A glutamate flanked by arginines lay at the heart of the site on human Galectin-12 (LGALS12) where a nanobody (VHH) was modelled, and all three of the nanobody's CDR loops reached it. Every structure and effect described here was predicted by computation and assessed at the interface, not measured.

Target sequence: MSQPSGGRAPGTRIYSWSCPTVMSPGEKLDPIPDSFILQPPVFHPVVPYVTTIFGGLHAGKMVMLQGVVPLDAHRFQVDFQCGCSLCPRPDIAFHFNPRFHTTKPHVICNTLHGGRWQREARWPHLALRRGSSFLILFLFGNEEVKVSVNGQHFLHFRYRLPLSHVDTLGIFGDILVEAVGFLNINPFVEGSREYPAGHPFLLMSPRLEVPCSHALPQGLSPGQVIIVRGLVLQEPKHFTVSLRDQAAHAPVTLRASFADRTLAWISRWGQKKLISAPFLFYPQRFFEVLLLFQEGGLKLALNGQGLGATSMNQQALEQLRELRISGSVQLYCVHS

Starting nanobody: QVQLQESGGGLVQPGGSLRLSCAASGFTFSEYSMYWVRQAPEKGLEWVSDIWSSGSDTYYKDSVKGRFTVSRDNAKNTLYLQMNSLKPEDAAQYYCARDSYEYYPGTEWFDYRGQGTQVTVSS

Here is the predicted structure of the unmutated complex.
Amino acid sequence: MSQPSGGRAPGTRIYSWSCPTVMSPGEKLDPIPDSFILQPPVFHPVVPYVTTIFGGLHAGKMVMLQGVVPLDAHRFQVDFQCGCSLCPRPDIAFHFNPRFHTTKPHVICNTLHGGRWQREARWPHLALRRGSSFLILFLFGNEEVKVSVNGQHFLHFRYRLPLSHVDTLGIFGDILVEAVGFLNINPFVEGSREYPAGHPFLLMSPRLEVPCSHALPQGLSPGQVIIVRGLVLQEPKHFTVSLRDQAAHAPVTLRASFADRTLAWISRWGQKKLISAPFLFYPQRFFEVLLLFQEGGLKLALNGQGLGATSMNQQALEQLRELRISGSVQLYCVHS
Amino acid sequence: QVQLQESGGGLVQPGGSLRLSCAASGFTFSEYSMYWVRQAPEKGLEWVSDIWSSGSDTYYKDSVKGRFTVSRDNAKNTLYLQMNSLKPEDAAQYYCARDSYEYYPGTEWFDYRGQGTQVTVSS
Repeated sequence: MSQPSGGRAPGTRIYSWSCPTVMSPGEKLDPIPDSFILQPPVFHPVVPYVTTIFGGLHAGKMVMLQGVVPLDAHRFQVDFQCGCSLCPRPDIAFHFNPRFHTTKPHVICNTLHGGRWQREARWPHLALRRGSSFLILFLFGNEEVKVSVNGQHFLHFRYRLPLSHVDTLGIFGDILVEAVGFLNINPFVEGSREYPAGHPFLLMSPRLEVPCSHALPQGLSPGQVIIVRGLVLQEPKHFTVSLRDQAAHAPVTLRASFADRTLAWISRWGQKKLISAPFLFYPQRFFEVLLLFQEGGLKLALNGQGLGATSMNQQALEQLRELRISGSVQLYCVHS
Repeated sequence: QVQLQESGGGLVQPGGSLRLSCAASGFTFSEYSMYWVRQAPEKGLEWVSDIWSSGSDTYYKDSVKGRFTVSRDNAKNTLYLQMNSLKPEDAAQYYCARDSYEYYPGTEWFDYRGQGTQVTVSS
């Protein structure tokens, strides 16, 4: 659902955004298919927290939960629900319930169907303690959800209810939530049911400065991904994602221009190659840019859909040292 | 329909032992984790121990660790608490309780409990 700011303080549940209800006479926008609209991250929600998962769940989606376990915590739960009813309780396809009342934290998982809890499943040795910060990733595959905690695989749970019926996220109990992310898994990797390679990424609060410089100390190798998540500003002009070598040359730049609504690759010599796709950046709307590096070049996905590619030899990839993002955006996540 | 019935309480001297039992019916006992909780006069409910549905893992409040042992017999639908080296501070009404998977503000970690059985430690 569209969730414009109603005058509430920043950082409560939903970042303010407005759809253009008054369009400038020269401004024309393509309709955004629902499958491309990313749900904005939520910062510091008040628990209990219940929200819609835009477009529902399907294989290839990932939910990220970032937070702190209170010093006096007994338990919290994250429920992937089929509806948002309070009475009766909705079916819960996946109930994830960490417990902390002992020195050996553990997790209980279950399903609620027709008002009845099914067979419990338990995993010992949760490497998360009272007072700790955490990052939990829920990766939804075809037949099971996989869960990592602080970058390490922890459990899997085979679905007992159809994943396609899940449309609601509930968070309850003894938990301080810093951020909730609604993410796409890397669309260029076959079997997108695997965790992303490398270190876990974190949702960054809107403290990321723009222009943003992000170091690439070992350059880039085939198979690596860069993810940029942000919000387009209210009156945007353009923004760029540039990859630079040690000599400050930018062999490849991705440029979004709002005046002519174009997305293009820019070479180090300034040659412009348009990407033949609908322009899917809008004022005050969330976006996700994913760059996949391969031998011979890189590929672009926007909001989970692969859109285009450009060539670059492998030696040039290995010489890259800096990712720079500038222009009319606010950034929530830069991951490499 | 869920029924939990505790027994085995009584009066014991400091350092003595008691074994509590809890008979369960009205649900598939082997599918639920179970708790022992206690309530001393003028105090709130206090978690003592819990045991996973299979019996494979047990957990204890620090003050009873090494003295109390929780166990279950899923064929007999019975939960047990062996209490050794009893202290005056262990005196309380002891309740058998079934684990709850729901959390709502103000709810217990359990959804059903029995009537309790009294443990008194004379000093």

With each chain numbered sequentially, rather than by an antibody scheme, that glutamate was the target's E120. It hydrogen-bonded with the binder's S33, S53 and Y101, while the binder's D99 and E102 formed salt bridges with target arginines. This design was the first reference, and each step altered the reference of the moment.

Step 1 combined W52Q in CDR2 with Y101R in CDR3. W52 had rested on the target's H106, R122 and P124, and Y101 on its H95, I108, W117 and E120. The pair was worth a look, because it severely impaired predicted binding, and it was discarded. The variant could not be placed reliably on the target. Losing two aromatic rings and adding positive charge near arginines may both have hurt.

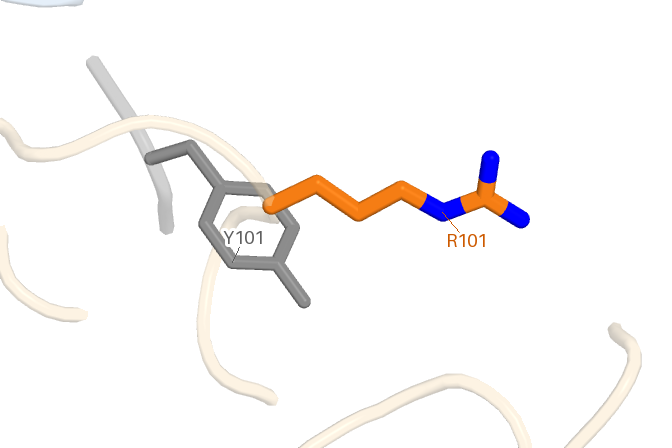
Y101R is shown with the old binder laid onto the new pose, the old side chain gray and the new one orange; target residues, blue in close-ups, were too distant to draw. The close-ups each come from a single predicted structure, whose polar contacts are dashed; the text counts only contacts that most of the models share.

Step 2 tried W52Y with Y103W in CDR3, where Y103 had lain against the target's F172 and G173 and made a backbone hydrogen bond to Q77. Here the substitutions raised predicted binding greatly, giving a new reference. Y52 nestled against the target's I108, E120, A121 and R122 and hydrogen-bonded to the backbone of E120 and R122. Target R122 also traded the binder's S33 and D99 for D57 and Y59. W103 kept the packing but lost the Q77 bond. A tyrosine hydroxyl can both donate and accept hydrogen bonds, which plausibly suited this exposed backbone, although neither substitution was tested alone.

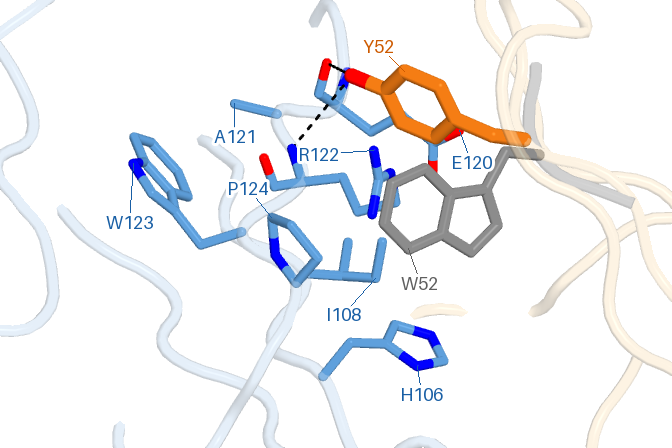
W52Y is shown with target residues including H106, I108, E120, A121 and R122.

Step 3 made W103Y, Y104S, T107K and Y112V, all in CDR3. Only W103 had held steady contacts, with the target's F172 and G173. As a variant of the reference, this design was a stronger predicted binder and replaced it. Y103 recovered its backbone bond to target Q77, while the other three residues found no lasting partner. That bond may have helped, but the gain belonged to the set.

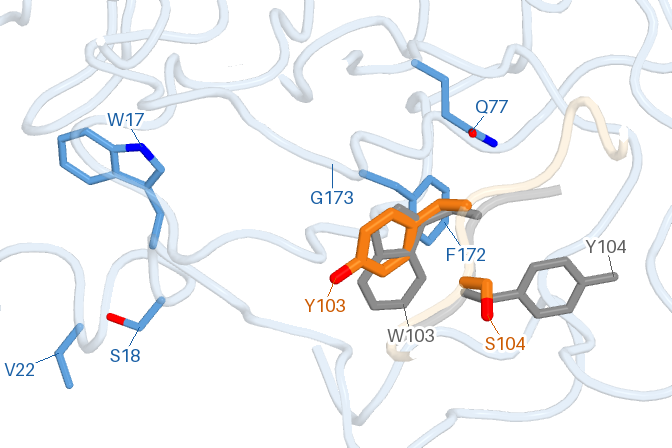
W103Y and Y104S are shown with target residues including W17, Q77, F172 and G173.

Step 4 joined S30D in CDR1 to S104Y, K107T and E108N in CDR3. S30 had grazed the target's R119, and the others had lacked stable contacts. For this combination, modelled binding was slightly higher, and all four were carried forward. D30 formed a salt bridge and a backbone hydrogen bond with R119, and Y104 brushed target R89. Charge pairing was a reasonable, though untested, explanation.

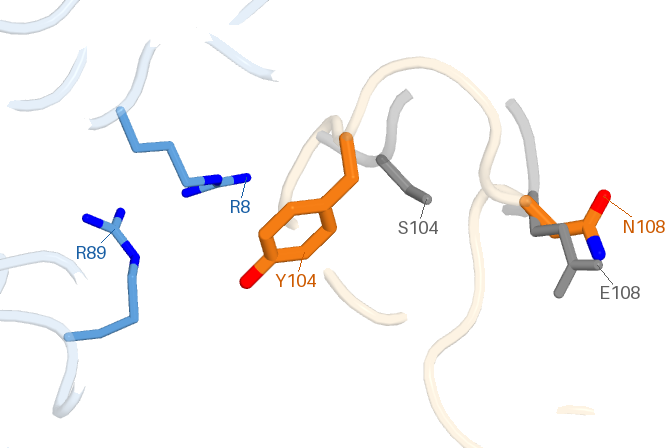
S104Y and E108N are shown with the target's R8 and R89.

Step 5 introduced Y104W and N108E, replacing a tyrosine that skimmed target R89 and an asparagine with no regular partner. The variant was expected to bind on par with the reference, which stayed in place. W104 lay against the target's Y15, W17, L86 and F172, and E108 met S5, G6 and R8 near the target's N-terminus. That segment may be flexible, which could explain why the added contacts brought no benefit.

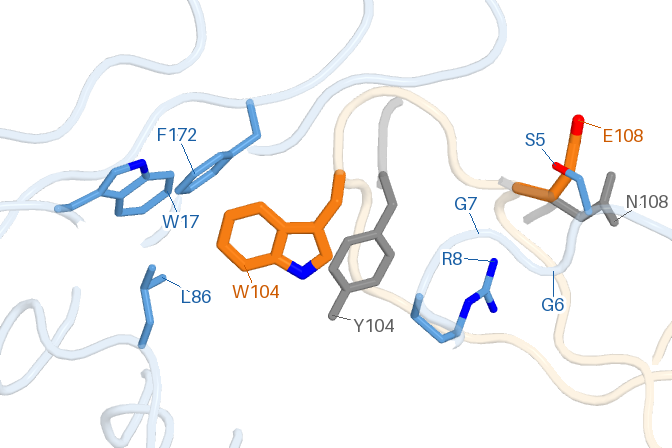
Y104W and N108E are shown with target residues including S5, G6, R8, W17, L86 and F172, with the old binder laid onto the new pose.

Step 6 paired S100T in CDR3 with N108E. S100 had hydrogen-bonded to the target's R75 and, through its backbone, to W117. The pair was instructive because it did not move predicted binding, and the reference stood. T100 made the same bonds, so the extra methyl group was apparently tolerated. E108 now had no steady partner, casting doubt on its previous contacts.

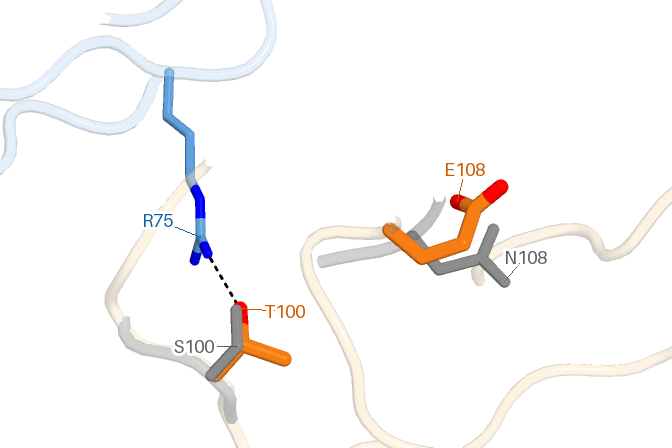
S100T and N108E are shown with the target's R75.

Step 7 tested E31D alone, shortening a CDR1 acid that had leaned on target R119 and formed a salt bridge with it. Here the substitution kept computed binding steady and was not adopted. The pose shifted, and D31 retained the bridge while adding contact with the target's Q118 and a backbone-to-backbone bond with E120. Either acid seemed able to reach the long arginine side chain.

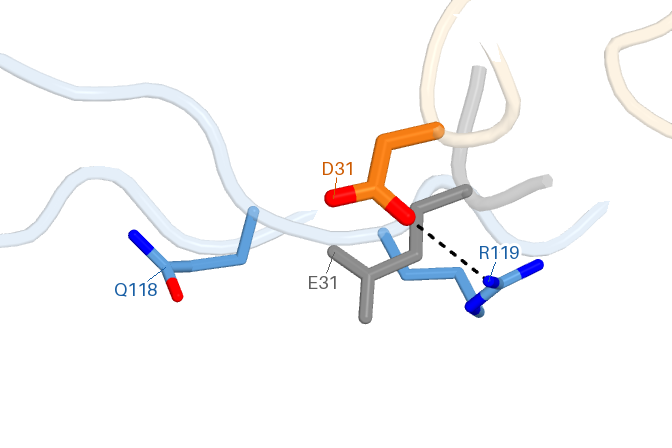
E31D is shown with the target's Q118 and R119.

Step 8 made Y104S, T107K and N108E, at positions where only Y104 had touched the target, lightly, at R89. The result was an equally effective binder in the model, so the reference was retained. S104 and K107 had no consistent contacts, and E108 just reached target R75. Because this undid all of step 4 except S30D at no evident cost, it pointed to D30 as the likelier source of that small gain.

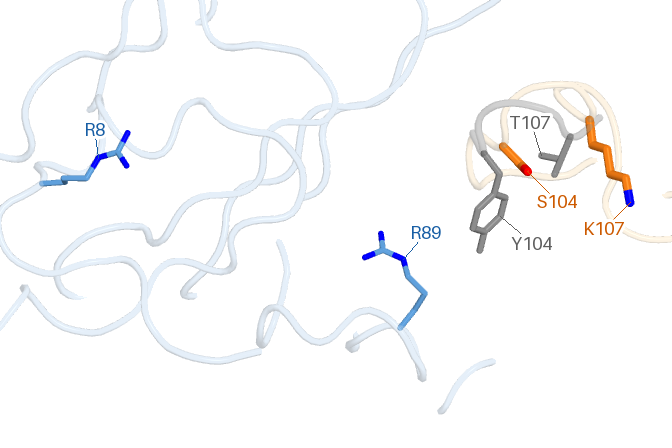
Y104S and T107K are shown with the target's R8 and R89.

Step 9 combined E31D with T107R. E31 had paired with target R119, whereas T107 had been unengaged. For this pair, predicted binding was steady, and neither was kept. D31 again met the target's Q118, R119 and E120, and R107 reached its T12. However, neither binder D30 nor D31 formed a salt bridge with R119, and Y101 lost its backbone bond to target H95, so gains and losses may have cancelled.

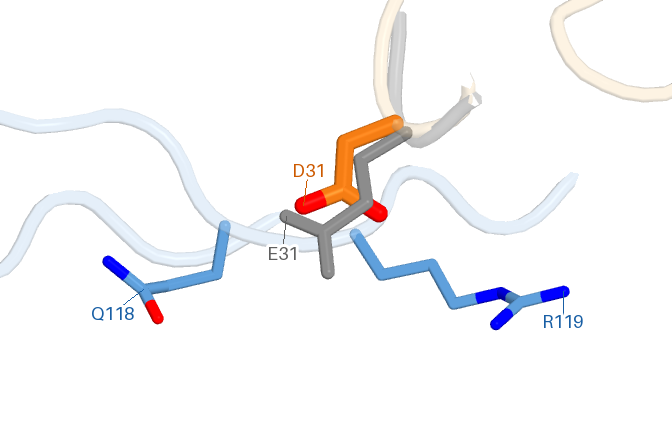
E31D is shown beside Q118 and R119 of the target.

Step 10 brought together E31D, S33T and Y104F. E31 had bridged to target R119, S33 in CDR1 had hydrogen-bonded to E120, and Y104 had grazed R89. The variant was expected to bind slightly more strongly and became the reference. T33 preserved the E120 bonds, F104 settled against target F172, and D31 held a salt bridge to R119 as D30 lost its own. Since E31D alone had been neutral, the threonine or the ring packing probably contributed.

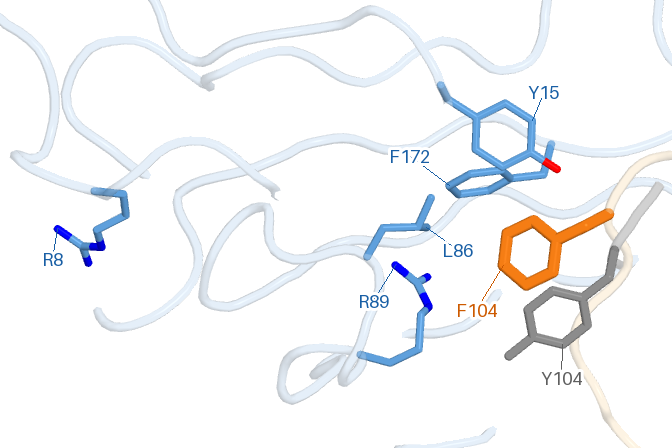
Y104F is shown with the target's R8, Y15, L86, R89 and F172.

Step 11 applied T33S and F104H, changing residues that had engaged the target's E120 and F172, respectively. The pair deserved attention because it impaired modelled binding, and it was dropped. S33 bonded to E120 just as T33 had, but H104 made no lasting contact. The smaller, more polar ring may have suited F172 poorly, although a cost from losing the threonine methyl could not be excluded.

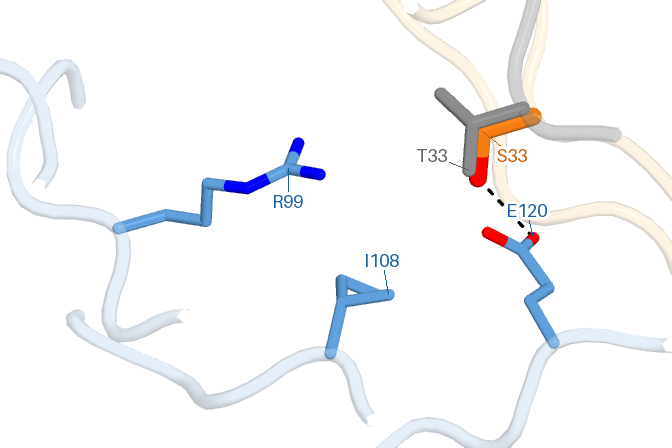
T33S is shown with the target's R99, I108 and E120.

Step 12 made F104Y, T107K and F110Y in CDR3. Of the old residues, only F104 had a regular partner, target F172. Compared with the reference, this variant was a weaker predicted binder and was set aside. Y104 moved to the target's W17 and R89, K107 brushed A9, and Y110 hydrogen-bonded to H74. Meanwhile, binder D31 lost its Q118 contact, R119 salt bridge and E120 backbone bond, suggesting that the new CDR3 contacts came at CDR1's expense.

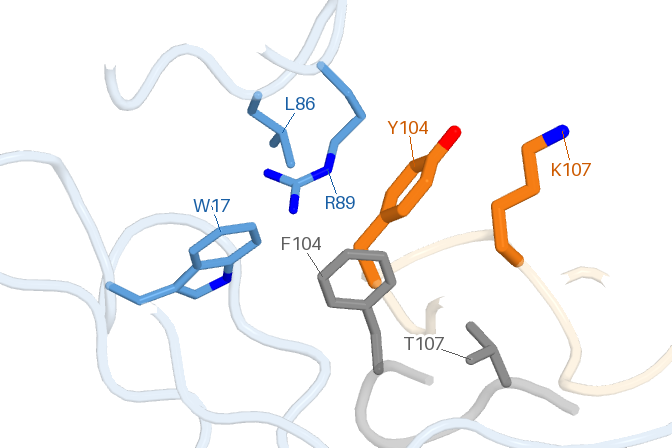
F104Y and T107K are shown with the target's W17, L86 and R89, with the old binder laid onto the new pose.

Step 13 repeated F104Y and T107K alongside K61A, at a framework position with no settled target contact. For this trio, computed binding was unchanged, as was the reference. Y104 kept the phenylalanine's contact with target F172 and hydrogen-bonded to the backbone of L86, while A61 and K107 remained unengaged. The comparison made F110Y the main suspect in step 12.

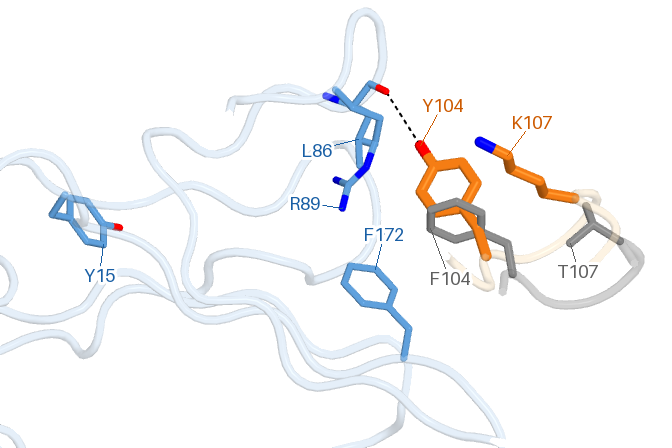
F104Y and T107K are shown with the target's Y15, L86, R89 and F172.

Step 14 put F104Y and T107K with S56G in CDR2, where S56 had lacked a steady partner. The variant was predicted to bind about as well as the reference and was not taken forward. None of the new residues held a stable contact. Position 104 thus left target F172 without an evident penalty, which argued against that contact being essential.

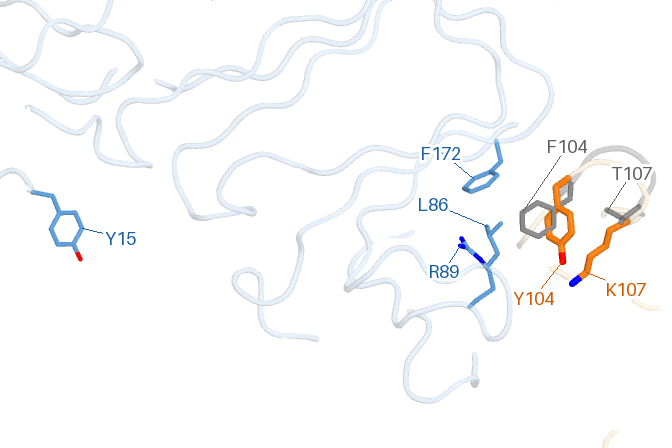
F104Y and T107K are shown near Y15, L86, R89 and F172 of the target.

Step 15 combined D31E with T107K. D31 had touched the target's Q118, R119 and E120, while T107 had no persistent contact. The pair merited a look because it slightly improved predicted binding, and both were kept. E31 retained the R119 salt bridge and E120 backbone bond, K107 found no steady partner, and binder S100 gained a backbone bond to target W117. Contacts at the substituted positions did not explain the gain.

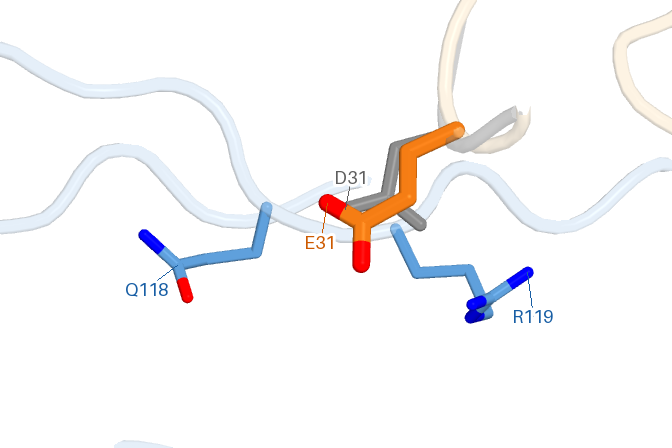
D31E is shown with the target's Q118 and R119.

That variant was the best overall, with far better predicted binding than the start and a confidently modelled interface. It carried S30D, S33T, W52Y, Y104F, T107K, E108N and Y112V.

Final nanobody: QVQLQESGGGLVQPGGSLRLSCAASGFTFDEYTMYWVRQAPEKGLEWVSDIYSSGSDTYYKDSVKGRFTVSRDNAKNTLYLQMNSLKPEDAAQYYCARDSYEYFPGKNWFDVRGQGTQVTVSS

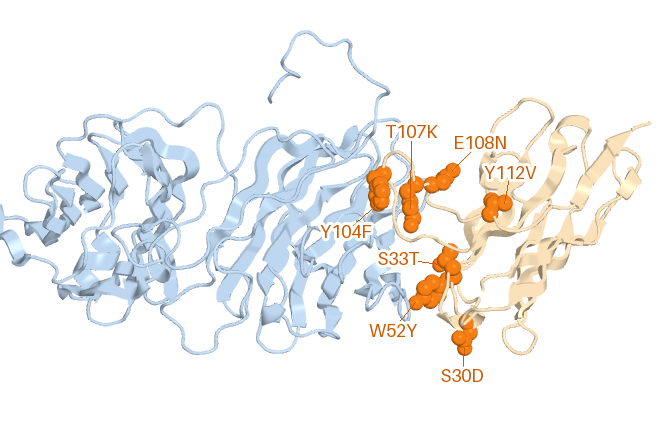
The whole final complex is shown with the target pale blue, the binder pale orange and the side chains that differ from the start as orange spheres.

The predictions favored a binder that surrounded the target's E120 with hydrogen bonds, using small hydroxyl residues at 33 and 53 and tyrosines at 52 and 101, whose rings also covered the neighboring surface. They favored acids facing the target's arginines: position 31 for R119, D57 for R122, D99 for R75 and R99, and E102 for R89. Tyrosine at 103 offered packing and a backbone bond to target Q77, while phenylalanine at 104 fitted beside F172, with tyrosine apparently tolerated. Binder positions 107 and 108 showed no consistent preference.

The changes to avoid, each seen only in combination, were replacing the aromatics at 52 and 101 with glutamine and arginine, pairing histidine at 104 with serine at 33, and probably introducing tyrosine at 110. Extra contacts with the target's N-terminal tail did not reliably help, so the predictions favored preserving the network around R119, E120 and R122 over reaching for more surface.